# A helical minibinder against a putative DNA glycosylase

How can a small helical protein grip a surface made largely of loops, where nonpolar side chains sit beside charged ones? It has to shield the first kind from water without leaving the second stranded. The target here is a putative 3-methyladenine DNA glycosylase from Bryobacterales, possibly one domain of the full protein, and the binder has 63 residues.

Target sequence: MILPRAFYARPTVEVARGLLGKRLTMNGRGGRILEVEAYLPCGDEAAHAWRGRTPRTEVLFGPPGHAYVFLNYGMHYCLNVVAEPEGIPGCVLIRAVEGAGDGPGKLTRALGITLEHYGADLTKGPLKIHAAPEVSAMEVTPRIGIRRSALLPLRFRVAL

Starting binder: DKYKFFEKYLNYALSKKRSRKELEMLKKYLELRMKSAKKKGDKEGYRVYRKYYRKTVRRLKKQ

In silico complex, binder last:
């Protein structure tokens, strides 16, 4: 079962926690989401939306359940899931997918996710997230590789 | 437990100097959260969001 729009229209942290263990697929290939990071719509200086609405960040201010994809350092694509009701720019970075890679660039390369998928509707089309049982345990830590708002515990990983 | 988590973020957001635009966005966000909590009958959530909403409004009045 594909995750509905309403799943994504929730508070960013709830979407992030809820995405753990869900199955991300591109054209039927993919696996369980093992690690995510939340980027909050306000008060979070590490979030792209912190600097406001720009052509790059436009999708973050649109309907939830859409992909926000960007090219990081000219080297690899990062996939984010838009969260919160329209107009509220929260999003969730996918950092690891079982069987596709441990790292945001590795998983997008393995699954063929590129800027072509910027704005893709995750409730339909080839890039999808499927329902799955909630994970039994998770670890919560600060986010990786950011300078500002660095102490916020917004990184969520499946615990074993 | 999730409201303890949200309180950490809201305290952080209000602990720093914020522009009027940033405070207006936080106010709008908290209004949305309060409305949602009220519709769901979530009394604890409503109380938490209202607490930080009032703090945000107070900050805006000082700007």
């Amino acid at each position: 079962m594909i995750l509905p729009r309403a799943f994504y229209a929730r508070p960013t942290v709830e979407v992030a926690r809820g995405l753990l263990g869900k199955r991300l697929t591109m054209n039927g290939r993919g696996g369980r989401i093992l690690e995510v990071e939340a980027y909050l719509p306000c008060g979070d200086e590490a979030a792209h939306a912190w600097r406001g609405r720009t052509p790059r960040t436009e999708v973050l201010f649109g309907p939830p359940g859409h992909a926000y994809v960007f090219l990081n350092y000219g080297m690899h694509y990062c996939l984010n899931v838009v969260a919160e009701p329209e107009g509220i720019p929260g999003c969730v970075l996918i950092r690891a997918v079982e069987g596709a890679g441990d790292g945001p660039g590795k998983l997008t390369r393995a699954l063929g996710i590129t800027l072509e998928h910027y704005g893709a509707d995750l409730t339909k089309g080839p890039l999808k997230i499927h329902a799955a049982p909630e994970v039994s345990a998770m670890e919560v830590t600060p986010r990786i590789g950011i300078r500002r708002s660095a102490l916020l515990p917004l990184r969520f990983r499946v615990a074993l | 437990d999730k409201y303890k988590f949200f309180e950490k973020y809201l305290n952080y957001a209000l602990s720093k100097k914020r522009s009027r635009k940033e405070l207006e966005m936080l106010k709008k966000y908290l209004e949305l959260r309060m409305k949602s909590a009220k519709k769901k009958g979530d009394k604890e959530g409503y109380r938490v969001y209202r607490k930080y909403y009032r703090k945000t409004v107070r900050r805006l009045k000082k700007q």

Every structure here is computed, as is every verdict on whether binding rises, falls or holds. Each variant is built on the best design so far, called the current lead.

## Helix 2 and the start of helix 1

The first variant combines Leu32Ala and Arg33Lys in the binder's helix 2. The starting design has no reliable placement on the target, so neither old residue has known partners. With both replacements applied, predicted binding is reduced. The placement remains uncertain, and the two effects cannot be separated.

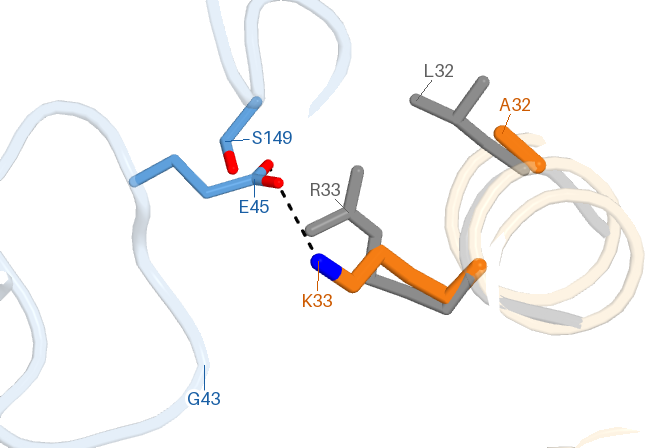
Leu32Ala and Arg33Lys near target Gly43, Glu45 and Ser149, with the old binder laid onto the new pose (old side chains gray, new orange, target blue). The close-ups each come from a single predicted structure, whose polar contacts are dashed; the text goes by what most predictions agree on, which may be fewer bonds.

Met25Tyr swaps a flexible helix 2 side chain, also without assignable contacts, for an aromatic ring. Grafting it onto the current lead loosens the predicted grip. The binder still finds no dependable position, so contacts offer no explanation.

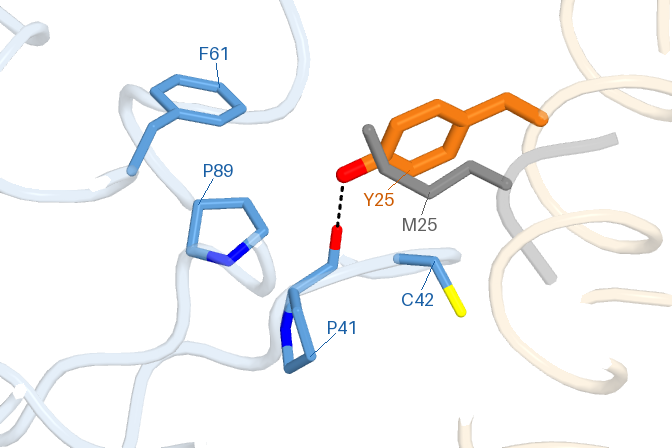
Met25Tyr with target Pro41, Cys42, Phe61 and Pro89.

Lys2Gln removes a positive charge, of unknown partners, from the start of helix 1. This form is predicted to perform worse than the current lead. Its placement is no clearer, and the cause is unknown.

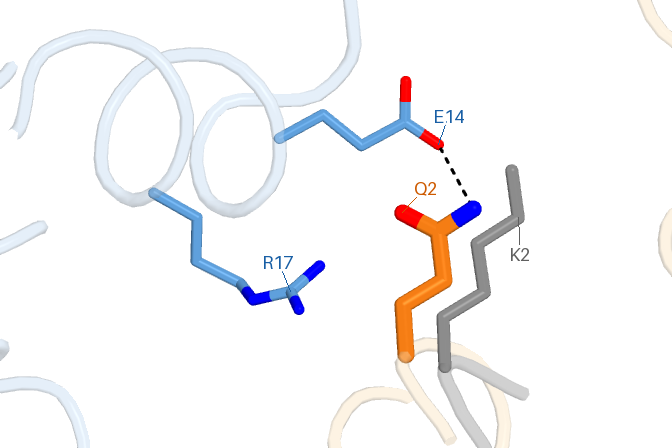
Lys2Gln with target Glu14 and Arg17.

Leu32Val shortens the unplaced leucine by one carbon. With it applied, predicted binding is enhanced, and this variant becomes the current lead. The binder now adopts a credible pose, with Val32 against the target's Pro85 and Ile88. A compact, branched side chain plausibly suits that nonpolar pair, though without a starting pose we cannot say what leucine lacked.

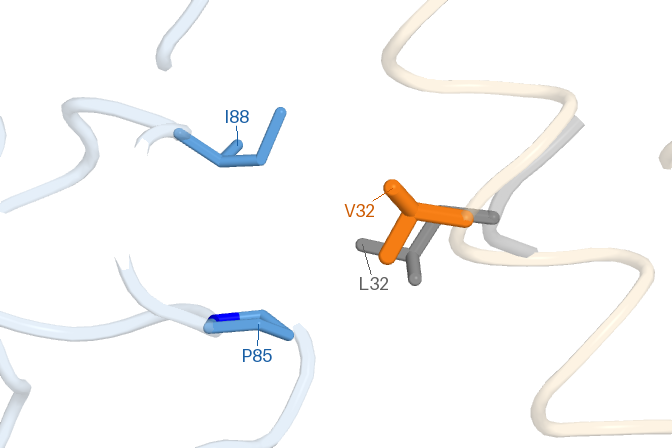
Leu32Val with target Pro85 and Ile88.

## The surfaces around target Pro153 and Cys42

Phe5Tyr adds a hydroxyl to a helix 1 ring that rests on the target's Val13, Pro153 and Leu154. The replacement loosens the modelled grip, and the pose becomes uncertain. A hydroxyl may be costly here, since it gives up water and these nonpolar side chains offer no hydrogen bond in return.

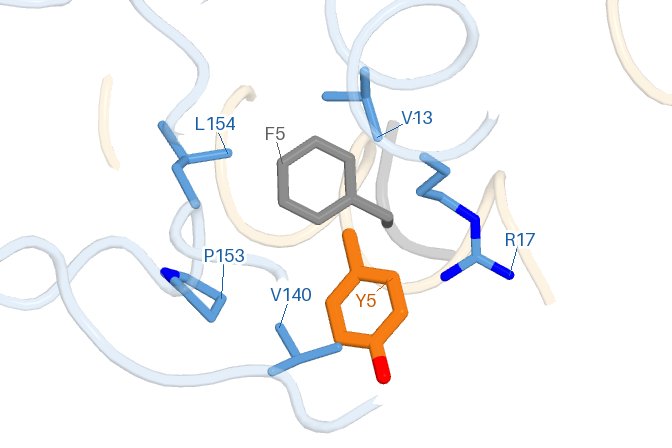
Phe5Tyr with target Val13, Arg17, Val140, Pro153 and Leu154.

Tyr3Met replaces a helix 1 residue that has no lasting contact with the target. This form is predicted to perform on a par with the current lead and is not kept. Methionine finds no steady partner either, consistent with a position outside the interface.

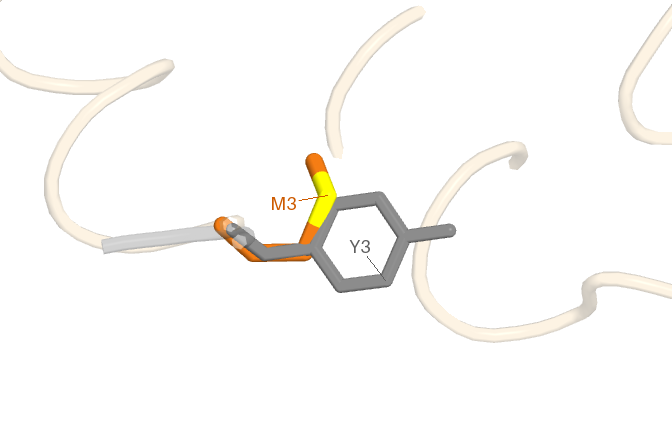
Tyr3Met, with no target residue close enough to draw.

Leu26Phe enlarges a helix 2 side chain that lies against the target's Cys42. With it applied, predicted binding is greatly reduced. No reliable pose survives, perhaps because the rigid ring changes how helix 2 sits on the Cys42 loop.

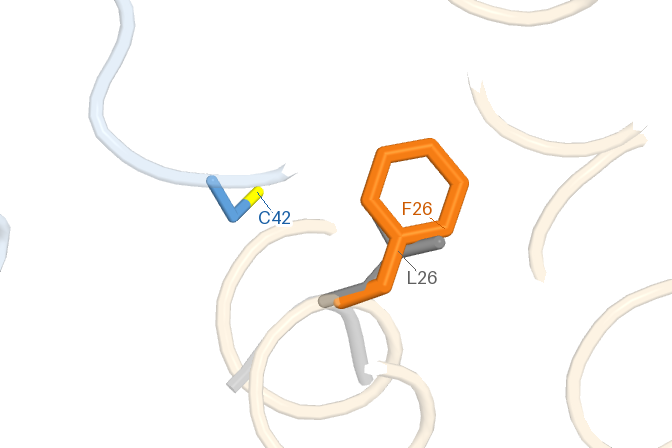
Leu26Phe with target Cys42.

The next variant pairs Tyr3Met, away from the target, with Leu26Phe, at the Cys42 contact. Together they loosen the predicted grip, and the placement is again doubtful. Leu26Phe is the likelier cause, given how each replacement behaves alone.

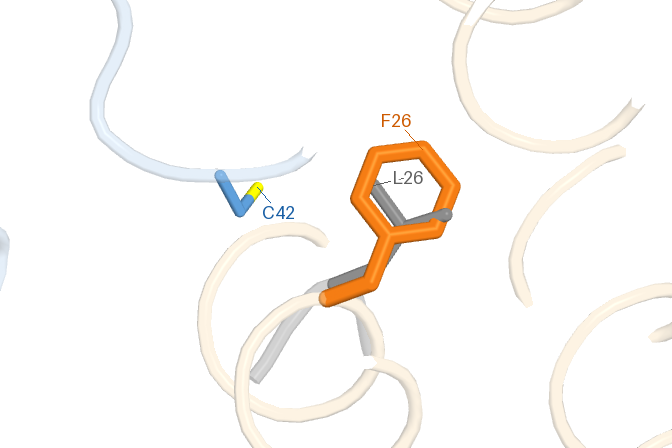
Leu26Phe, from the paired variant, with target Cys42.

Tyr9Phe removes a hydroxyl from helix 1, where Tyr9 touches the target's Leu40 and Cys42 and hydrogen-bonds to the Cys42 backbone. This form performs about as well as the current lead in the prediction and is not adopted. Phe9 contacts Leu40, Pro153 and Leu154, while the binder's Tyr29 loses a hydrogen bond to target Glu84. New nonpolar contact may offset the lost polar bonds.

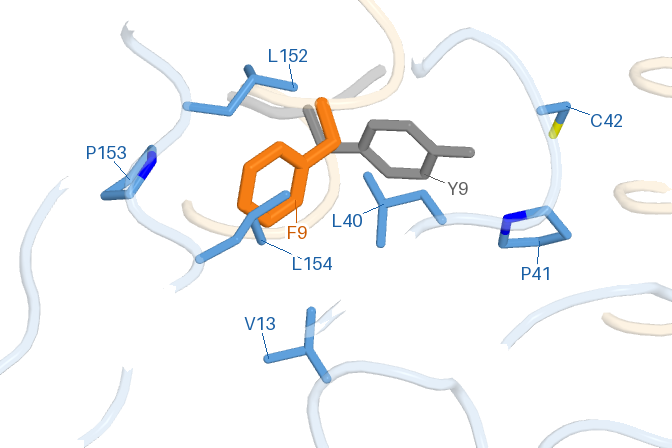
Tyr9Phe with target Val13, Leu40, Pro41, Cys42, Leu152, Pro153 and Leu154.

Phe5Tyr and Leu26Phe now come together, altering the contact with target Val13, Pro153 and Leu154 as well as that with Cys42. With both applied, predicted binding falls sharply. The pose is unreliable, as it is with either alone, so neither appears to compensate for the other.

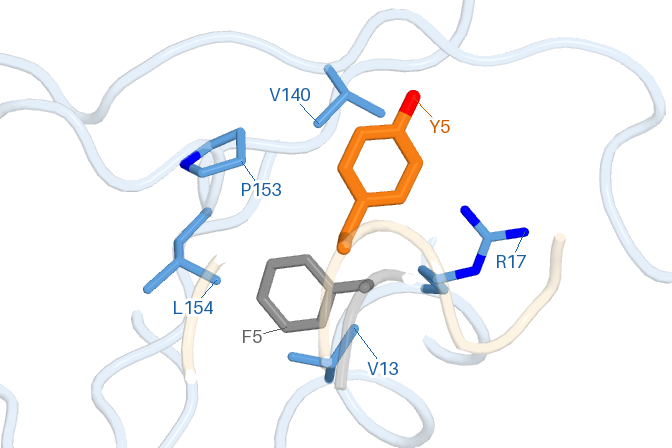
Phe5Tyr, from the paired variant, with target Val13, Arg17, Val140, Pro153 and Leu154.

Phe5Leu puts a smaller nonpolar side chain in place of the ring on target Val13, Pro153 and Leu154. Grafting it on improves the predicted grip, giving a new current lead. Leu5 only grazes Val13 and Pro153, but the binder's Phe6 now reaches Val13. Less bulk may let helix 1 settle more comfortably, which would also fit the poor showing of tyrosine here.

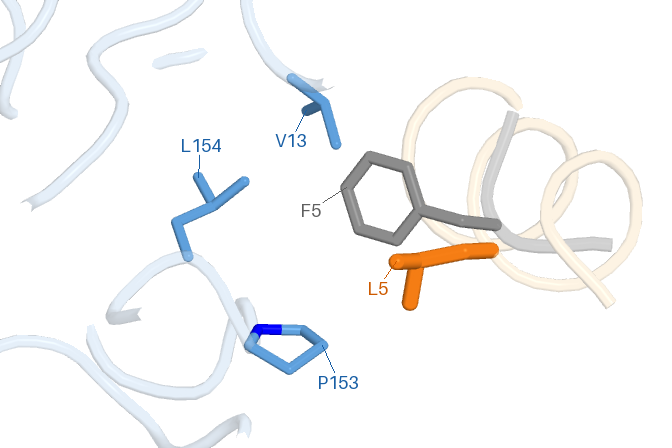
Phe5Leu with target Val13, Pro153 and Leu154.

Leu26Phe is tried on this lead, where Leu26 still rests on target Cys42. The form is predicted to perform far worse than the current lead. Its pose is again uncertain, suggesting that the change in helix 1 has not made the ring easier to accommodate.

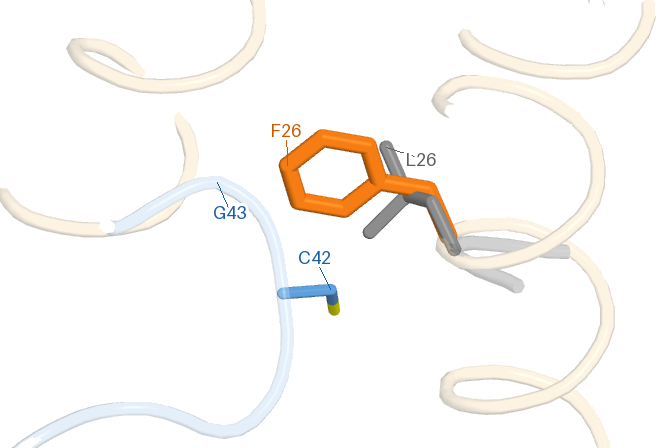
Leu26Phe with target Cys42 and Gly43.

## The Trp50 edge and the face of helix 1

Met25Lys places a charge where methionine contacts the target's Cys42. With it applied, predicted binding is enhanced, and the variant becomes the current lead. Lys25 only brushes Cys42 and Trp50. The binder's Glu22 trades its hydrogen bond to Trp50 for packing against it, while Arg18 and Leu26 lose their packing on target Gly43 and Cys42, respectively. These shifts do not clearly explain the gain. A flexible, water-loving tip may suit this edge better than methionine or tyrosine.

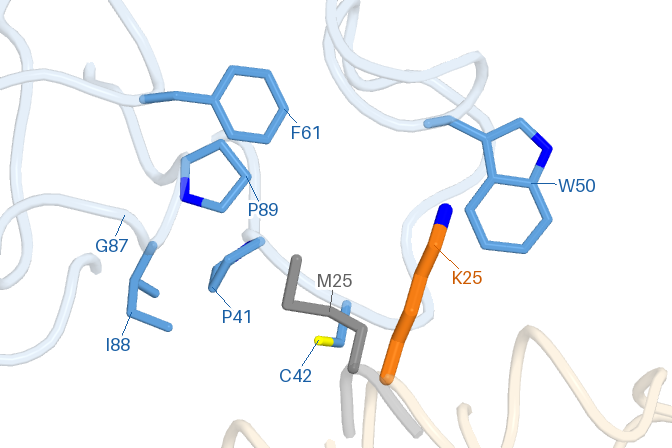
Met25Lys with target Pro41, Cys42, Trp50, Phe61, Gly87, Ile88 and Pro89.

Tyr9Phe returns in a different setting: Tyr9 now lies against target Val13, Leu40, Pro153 and Leu154 and hydrogen-bonds to the Pro153 backbone. The replacement loosens the modelled grip. Phe9 keeps only Leu40, and the binder's Phe6 leaves Val13, although Leu5 gains Val13 and Phe156. Earlier, the ring found extra packing when its hydroxyl was removed. Here it loses both bond and packing, which probably explains the different result.

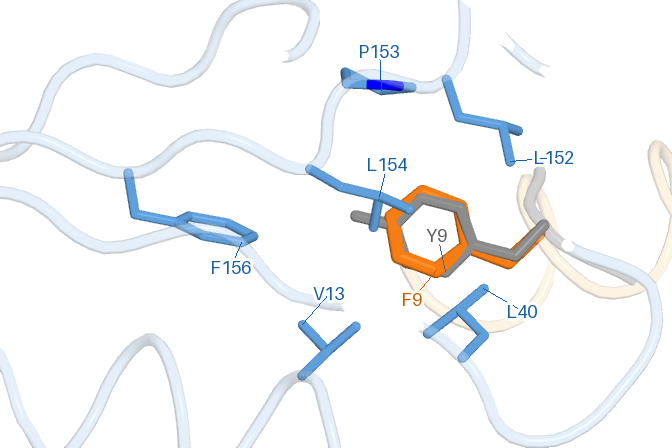
Tyr9Phe with target Val13, Leu40, Leu152, Pro153, Leu154 and Phe156.

Tyr3Met is also revisited, with Tyr3 still making no steady target contact. This form is predicted to perform worse than the current lead. Met3 has no stable partner, and the binder's Leu5 gains target Phe156, so the contacts do not account for the decline.

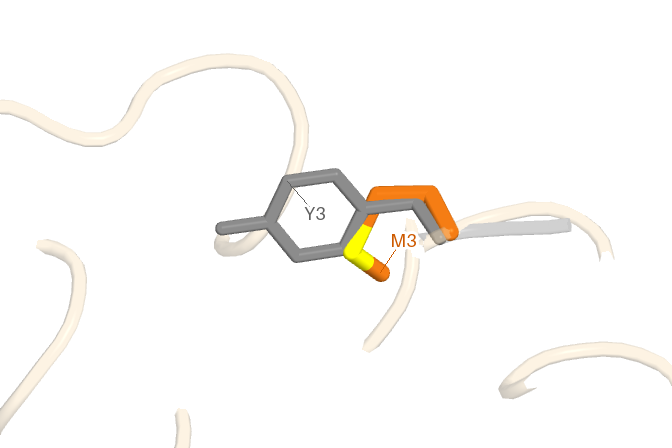
Tyr3Met, again with no target residue near enough to show.

## From Cys42 to Glu45 and Ile88

Leu26Phe now replaces a leucine that only skims the target's Cys42. With it applied, predicted binding is reduced. This time the ring does settle against Cys42, but the binder's Tyr29 loses its packing on Glu84. The ring may nudge helix 2 out of position, so that a closer local contact costs fit elsewhere.

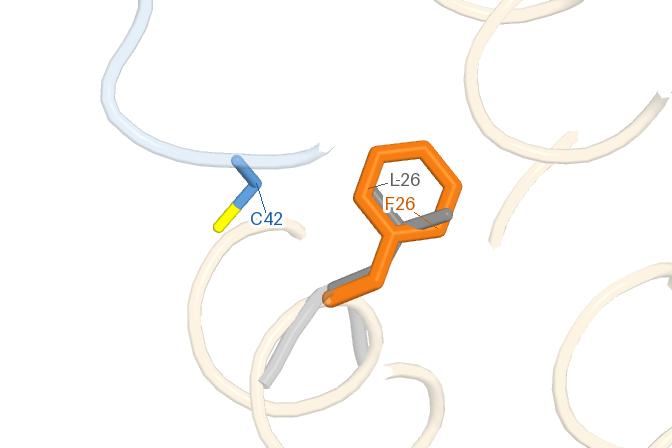
Leu26Phe in the Lys25 background, with target Cys42.

Phe6Glu and Tyr29Met change both helices. Phe6 touches target Val13 and Glu14, while Tyr29 lies on Pro41, Cys42, Glu84 and Ile88 and hydrogen-bonds to Glu84. Grafting the pair onto the current lead improves the predicted grip, and both are carried forward. Glu6 has no steady partner, Met29 keeps Pro41, Cys42 and Ile88, and the binder's Leu26 regains firm contact with Cys42. Flexible methionine may mould to these loops while glutamate faces water, but neither replacement is tested alone, so neither can take the credit.

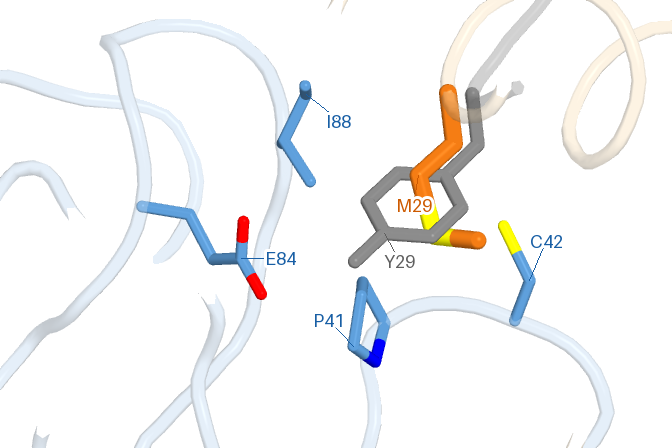
Tyr29Met with target Pro41, Cys42, Glu84 and Ile88.

Leu5Phe and Arg18Glu come next. Leu5 lightly touches target Arg17 and Pro153, while Arg18, in the binder's loop, hydrogen-bonds to the Gly43 backbone and forms a salt bridge with Glu45. This form is predicted to perform far worse than the current lead. Neither new residue holds a steady contact. Glutamate cannot donate arginine's hydrogen bond and should repel Glu45, but the variant also undoes the favorable Phe5Leu, so both may contribute.

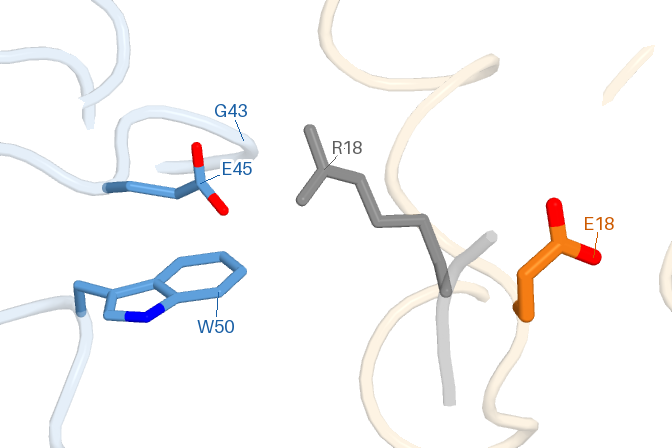
Arg18Glu with target Gly43, Glu45 and Trp50.

Val32Tyr enlarges a side chain that now contacts only the target's Ile88. With it applied, predicted binding is roughly maintained, and the current lead stays. Tyr32 covers Pro85 and Ile88, and the binder's Tyr12 and Arg18 gain packing on target Glu45 and Trp50, respectively. The position evidently has room for a ring, so the earlier gain from valine is probably not just a matter of smaller size.

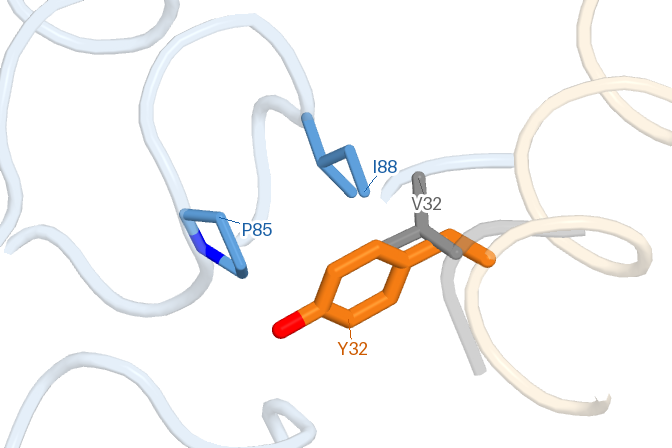
Val32Tyr with target Pro85 and Ile88.

## The whole interface

The best design overall carries Phe5Leu, Phe6Glu, Met25Lys, Tyr29Met and Leu32Val. It is predicted to bind far better than the starting design, with a confidently modelled interface.

Final binder: DKYKLEEKYLNYALSKKRSRKELEKLKKMLEVRMKSAKKKGDKEGYRVYRKYYRKTVRRLKKQ

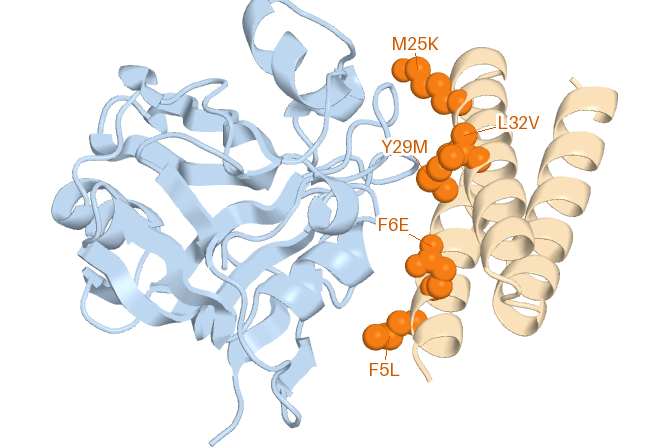
The final complex, with the target pale blue, the binder pale orange and side chains that differ from the start as orange spheres.

The predictions favor two areas of packing joined by a positively charged loop. On binder helix 1, position 9 suits tyrosine, whose ring covers target Val13, Leu40, Pro153 and Leu154 while its hydroxyl bonds to the Pro153 backbone. Binder Lys8 also rests on Pro153, and Tyr12 lies against Ser149 and Leu152 and hydrogen-bonds to Glu45 and Ser149, though neither is varied here.

On binder helix 2, the favored residues are nonpolar and non-aromatic: Leu26 on target Cys42, Met29 on Pro41, Cys42 and Ile88, and Val32 on Ile88, where tyrosine is also tolerated. At the margins, binder Glu22 rests on Trp50, and lysine is preferred at position 25.

The target's acidic residues are met by positive charges. Binder Lys16 and Arg18 pair with Glu45, and Arg33 pairs with Glu84 while touching Pro11. These roles rest mainly on the modelled structure, since none is tested in isolation.

The predictions argue against phenylalanine at binder position 26, aromatic rings in place of Leu5, tyrosine at 25 and, less certainly, a negative charge at 18. They also give no reason to replace Lys2 or Tyr3, or to remove the hydroxyl of Tyr9.